Designing a minibinder for a PadR family regulator

How can one small protein cover a site where charged arginines lie near aromatic rings and a helix bearing small side chains? That is the problem posed by this target, a DNA-binding PadR family transcriptional regulator from Microbacteriaceae. All structures and binding outcomes here are computed, and none comes from an experiment.

Target sequence: MADNEMREPTFLVLAALADGPKHGYALIGEAETLSGGRVRLAVGTLYAALQRLAEQGLVREHGTEVVDGRHRRYHELTDAGAQALEAEAARLEQNAREARVRLGRRSRPASALRADQGGLGSGASRLRVRTAGAAS

Starting binder, 87 residues: GEKFKFSEEKLTEEELNDYMEEFMDLLYKKAKEKGLNKVTVKDGKFIFEKDPNKPYPEIDEKEMDKMFEEFLKNPKKFEEELDKLLQ

Predicted structure:
């Protein structure tokens, strides 16, 4: 197993707290939004992440709100949590950048009959072309 | 009290949060009654601190979701099932 990399659920919880304190279930919704619908945190996953983050000093209880006699816990980033989030965001950004560089090296075959040249002075209808690789 | 809103209508975010906190409080309470004073997370699993003389089960993320759904349906029955699980 590689180094102690931040798991995506942990990253999403920290990111969800970046703009202010939230109660636990709001974090589930925020993580889903932040991931573009790709990740919906299970209850157990959320609370496991919160407990571990609290043990690591990255998150703490902001306080409890009393609503109709019920206590509602809110969570917030610590300074260390914000620093950890920033570091991981930077790492992910670097990885994404490198991936896009390598994808850019996958040039389409010249069989694409008309490269997009912005100029439509010929008036010829654009042909649909398929690269040889795309047809496989 | 059991204050579930069992219907085709979805619970509000705040209602779900309150039930989720009750669920987690119940889990923690039962673990303390069995002498487990820590809940450890490893590889996405909820692990109650093991007693070398009495191994306890590990609960993964999918199992936690199912347990929460069961809690919402019938908290009293769920509590009984949880007692069996933790022995």

Every replacement is made in the binder. Each design is built on and compared with the current lead, initially the starting binder.

1. What follows from L16M/M20Q in helix 2, where Leu16 touches target Tyr25 and Met20 lies among target Gly24, Tyr25, Val43, Leu46 and Tyr47? Prediction: Binding is essentially unchanged, and the current lead stays. Met16 keeps its contact, while Gln20 reaches only target Tyr25 and Val43. The contacts do not explain why this reduced packing is tolerated.

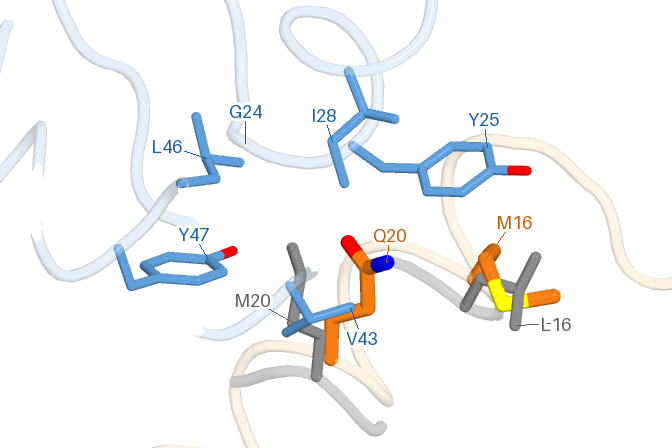
L16M/M20Q near target Tyr25, Val43 and Tyr47, with old side chains gray, new ones orange and target residues blue. Dashes in these pictures mark polar contacts in a single prediction; the text counts only contacts that most of the models share.

2. What does E2L/E13P/D60T do, when only Glu13 of the three touches the target, at His23 and Ala26? Prediction: The design is expected to bind about as well and is set aside. Pro13 rests against target Tyr25 instead, possibly an even trade, and the other two positions remain out of contact.

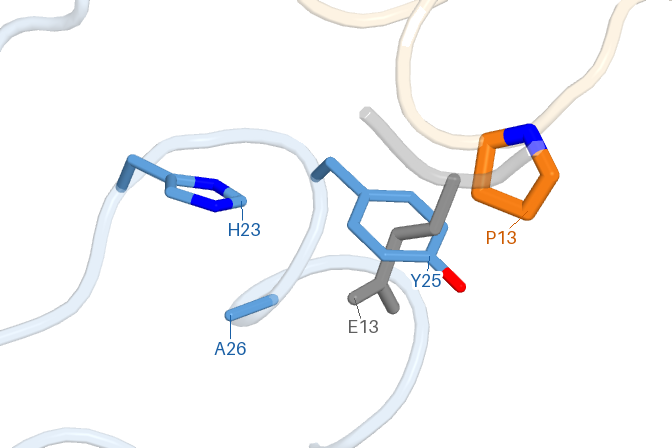
E13P beside target His23, Tyr25 and Ala26.

3. How does E13K/V41F fare, with Glu13 against target His23 and Ala26, and Val41 of strand 1 against target Ala48? Prediction: It is less likely to bind, by the model. No reliable bound arrangement emerges, so there are no contacts to explain the decline.

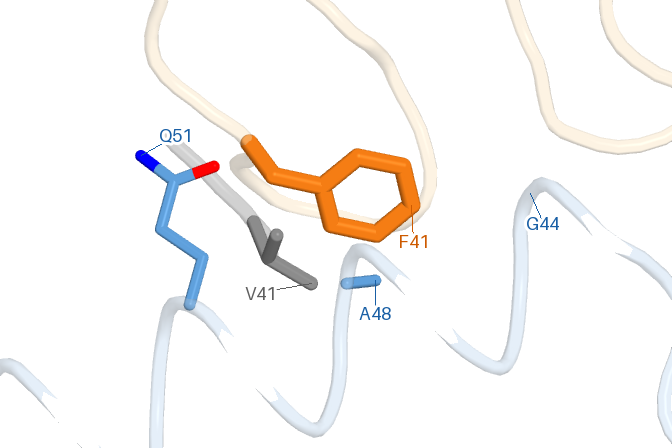
V41F with target Gly44, Ala48 and Gln51.

4. What about E14D/L16M in helix 2, where Glu14 meets target Arg72 and Leu16 meets target Tyr25? Prediction: The pair is predicted to boost binding, and this becomes the current lead. Asp14 adds a salt bridge to target Arg72 and a hydrogen bond to target His23, while Met16 stays on the tyrosine. The shorter acid may place its charge better, though neither replacement is tested alone.

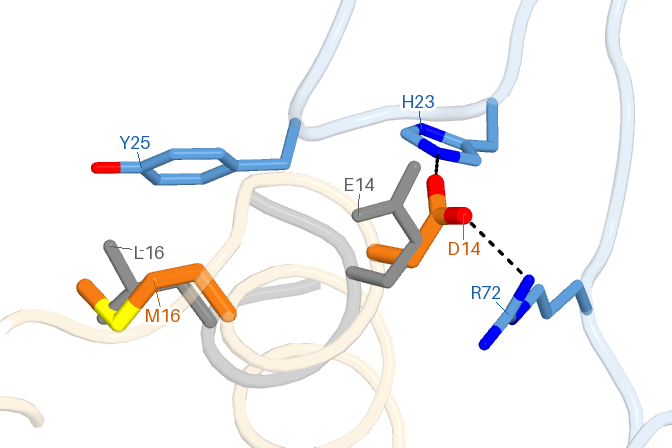
E14D/L16M beside target His23, Tyr25 and Arg72.

5. What comes of E2L/F6M/E13P/P57V, where Glu13 now touches target His23, Tyr25 and Ala26, and the others make no lasting contact? Prediction: Expected to be a stronger binder, this design takes over as the current lead. Pro13 retains only target Tyr25. Binder Val41 and Asp65 gain hydrogen bonds to target Glu55 and Gly44 respectively, and binder Glu61 reaches target Ala48. The replacements may jointly adjust how the binder sits.

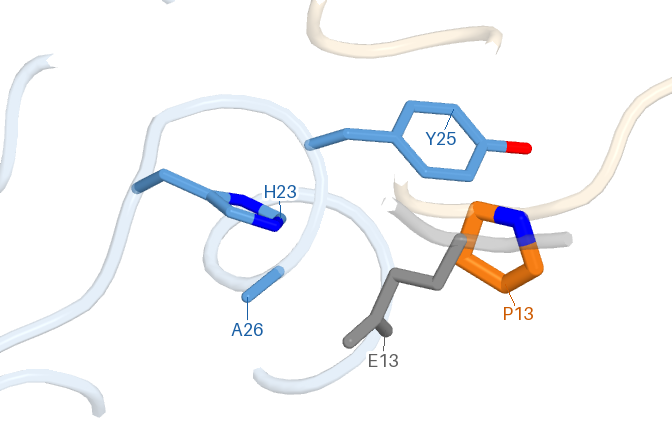
E13P near target His23, Tyr25 and Ala26.

6. How does P13E/D14E/E21D/V41Y compare, given that Pro13 touches target Tyr25, Asp14 and Glu21 pair with target Arg72 and Arg73, and Val41 meets target Ala48, Gln51 and Glu55? Prediction: It is predicted to bind worse. Glu13 keeps the tyrosine contact, Asp21 gains target His23 and Tyr41 adds target Arg52, but both salt bridges disappear. The length of each acid may matter as well as its charge.

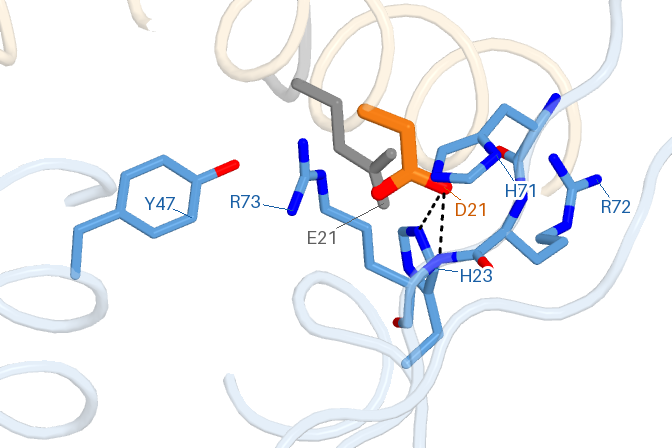
E21D with target His23, Arg72 and Arg73.

7. What is the effect of D25T/F46Y/E61R, where Asp25 pairs with target Arg73, Phe46 of strand 2 covers target Tyr47 and Ala48, and Glu61 of helix 3 hydrogen-bonds to target Thr45? Prediction: A weaker binder is expected. Tyr46 hydrogen-bonds to the backbone of target Gly44 and Ala48, but Thr25 loses contact and Arg61 touches target Thr45 without bonding. Strand 1 also loses its backbone bonds to target Gln51 and Glu55. Together these losses may outweigh the gain.

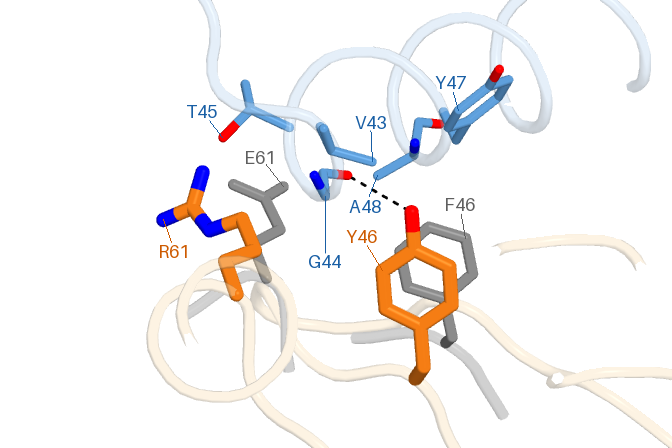
F46Y/E61R near target Gly44, Thr45, Tyr47 and Ala48.

8. What happens with E8V/M24F/F46Y, when Glu8 is off the interface and both Met24 and Phe46 lean on target Tyr47? Prediction: The set is predicted to diminish binding. Phe24 adds target Val43 and Tyr46 repeats its hydrogen bonds, but binder Val41 loses its bond to target Glu55 and binder Met20 trades target Ile28 for Leu46. The extra bulk may disturb the fit.

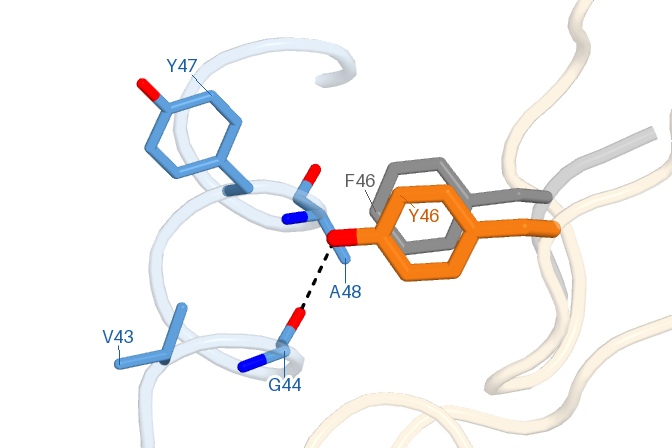
F46Y beside target Gly44, Tyr47 and Ala48.

9. What does M16I/E21N/F46I/F68L bring, where the old residues contact target Tyr25, Arg73, Tyr47 and Val43 respectively? Prediction: By the model, this design is less likely to bind. Ile16 and Leu68 keep their partners, Asn21 trades the salt bridge for a hydrogen bond to target Tyr47, and Ile46 touches only target Gly44. The binder shifts, and a new salt bridge from its Glu22 to target Arg70 apparently cannot offset the losses, which include the strand 1 backbone bonds.

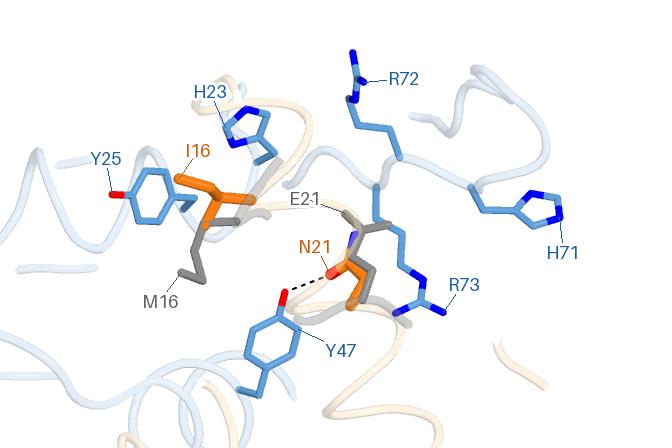
M16I/E21N with target Tyr25, Tyr47 and Arg73.

10. How does E8A/T40S turn out, with Glu8 out of contact and Thr40 grazing target Gln51 and Glu55? Prediction: Modelled binding holds level, so the current lead remains. Ser40 grazes the same residues. Binder Val39 loses its backbone bond to target Gln51, suggesting that this bond is dispensable.

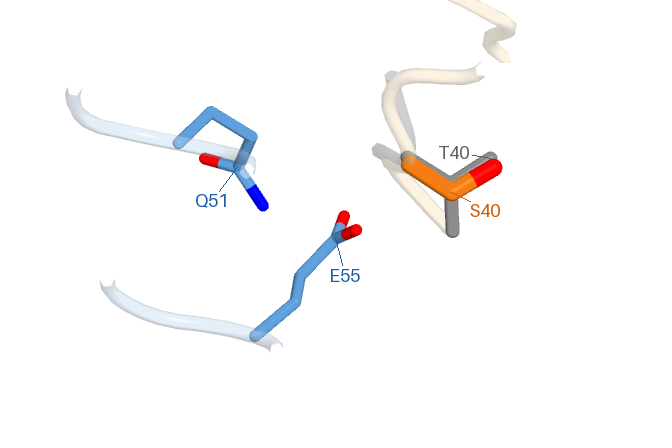
T40S beside target Gln51 and Glu55.

11. What results from P13G/F68D, where Pro13 rests on target Tyr25 and Phe68 of helix 3 on target Val43? Prediction: A far weaker binder is expected. Gly13 only brushes target His23 and Tyr25, and Asp68 sits against the valine. Glycine may loosen the helix, and a charge is a poor partner for a nonpolar side chain, so either could contribute.

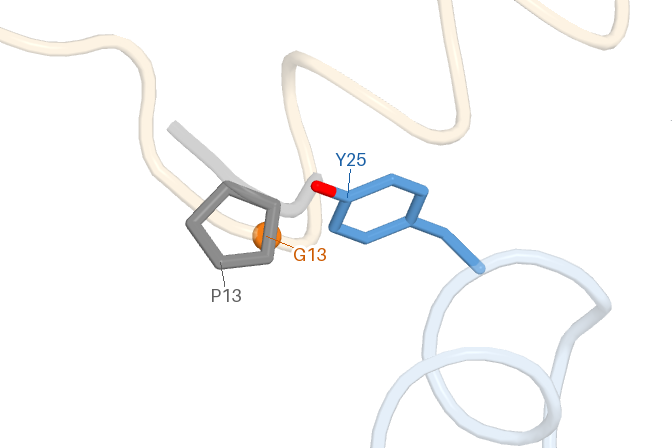
P13G next to target Tyr25.

12. What about D25E/V39S/M64Y, where Asp25 pairs with target Arg73, the Val39 backbone bonds to target Gln51 and Met64 skims target Gly44? Prediction: This combination is predicted to bind worse. Glu25 keeps the salt bridge and Tyr64 spreads over target Val43, Gly44 and Tyr47, but Ser39 loses contact and binder Val41 loses its bond to target Glu55. The added packing may come at the expense of strand 1.

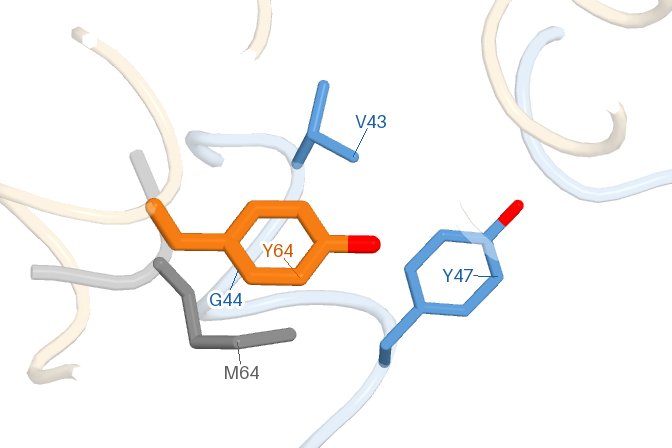
M64Y with target Val43, Gly44 and Tyr47.

13. How does D14A/M24W fare, given that Asp14 bonds to target His23 and Arg72, and Met24 touches target Tyr47? Prediction: It is much less likely to bind, by the model. Ala14 loses both polar bonds, while Trp24 stays on the tyrosine. The missing acid is a plausible cause, although the large indole ring could also be unwelcome.

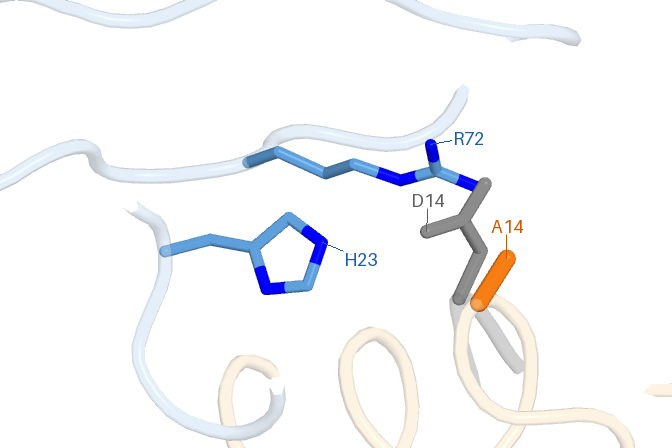
D14A beside target His23 and Arg72.

14. What follows from E21V/F46L, where Glu21 holds both the backbone and side chain of target Arg73, and Phe46 covers target Tyr47 and Ala48? Prediction: The pair is predicted to diminish binding sharply. No dependable complex emerges, so new contacts are unknown. Removing a charged anchor and an aromatic ring together may weaken two parts of the interface.

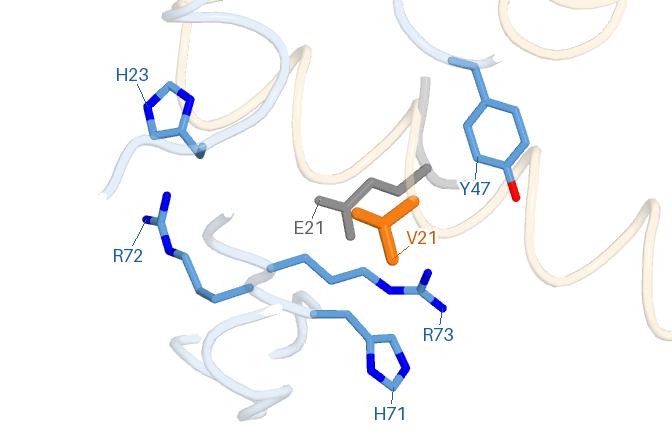
E21V near target Tyr47, Arg72 and Arg73.

15. What does M16Y/D18Q/M24F/D25Y do, when the methionines touch target Tyr25 and Tyr47, Asp18 pairs with target Arg70 and Arg72, and Asp25 with target Arg73? Prediction: The design is expected to be a weaker binder. Tyr16 and Phe24 both add target Val43, but Gln18 and Tyr25 of the binder make no lasting contact, and its Glu21 loses a salt bridge. Extra packing seems a poor substitute for charge pairing.

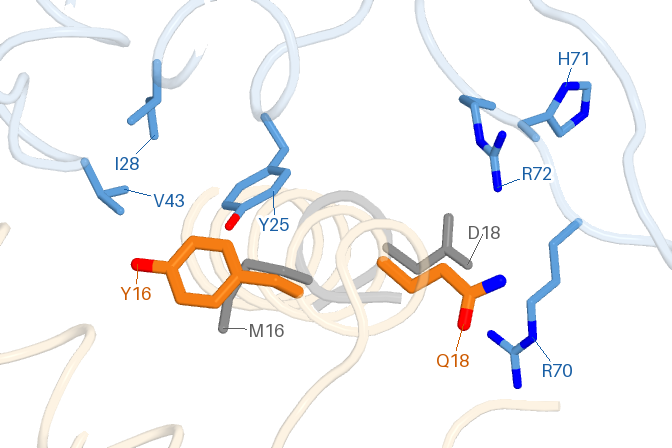
M16Y/D18Q with target Tyr25, Val43, Arg70 and Arg72.

16. What comes of F4E/K54S, given that neither Phe4 in helix 1 nor Lys54 in a loop steadily touches the target? Prediction: The design is predicted to bind better and becomes the current lead. Glu4 and Ser54 also stay off the interface, so contacts do not explain the gain.

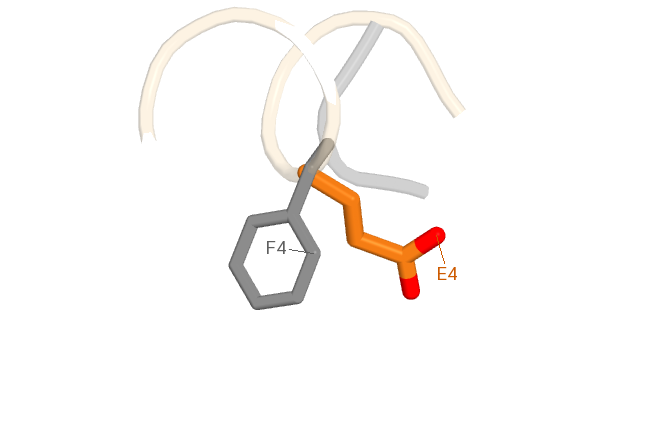
F4E, with no target residue close enough to draw.

17. How does T40S/E61V/L86F compare, where Thr40 grazes target Gln51 and Glu55, Glu61 contacts target Gly44, Thr45 and Ala48, and Leu86 of helix 4 has no target partner? Prediction: It is more likely to bind, by the model, and is carried forward. Val61 gives up target Thr45 but keeps Gly44 and Ala48, while binder Phe46 gains target Gln51. Contacts at positions 40 and 86 are unchanged. A compact nonpolar side chain may suit this patch, though its effect is not isolated.

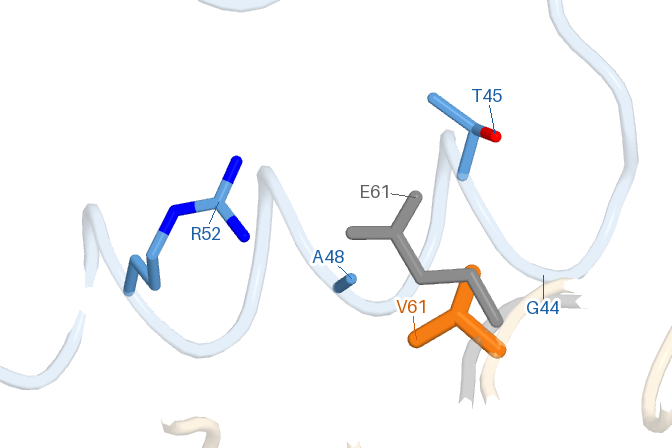
E61V near target Gly44, Thr45 and Ala48.

Design 17 is the best overall and is predicted to bind far better than the start. It carries E2L/F4E/F6M/E13P/E14D/L16M/T40S/K54S/P57V/E61V/L86F.

Final sequence: GLKEKMSEEKLTPDEMNDYMEEFMDLLYKKAKEKGLNKVSVKDGKFIFEKDPNSPYVEIDVKEMDKMFEEFLKNPKKFEEELDKLFQ

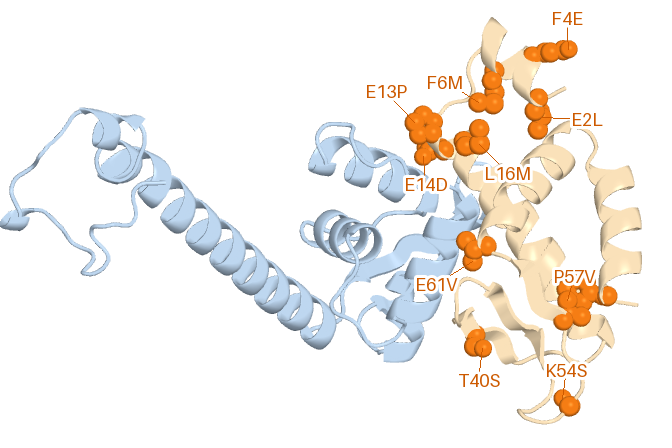
The final complex, with the target pale blue, the binder pale orange and side chains that differ from the start as orange spheres.

What does this target want from a binder? The predictions favor an acidic helix 2, with Asp14 facing target His23 and Arg72, Asp18 facing target Arg70 and Arg72, and Glu21 and Asp25 facing target Arg73. On the same helix, Asn17 bonds to the target backbone, while nonpolar Pro13, Met16, Met20 and Met24 cover target Tyr25 and Tyr47.

Along the target helix from Val43 to Glu55, the favored binder side chains are mostly hydrophobic: Val41, Phe46, Val61, Met64 and Phe68. Binder Asp65 and the Val41 backbone add hydrogen bonds at either end.

Because replacements come in groups, the cautions are inferences. The predictions favor keeping the acids that face the arginines at their present lengths, and avoiding glycine at binder position 13, charge at 68 and substitutes for Phe46. They also argue against new aromatic rings at 16, 24, 41 or 64, since every design with one is predicted to bind worse, even when the ring adds contacts.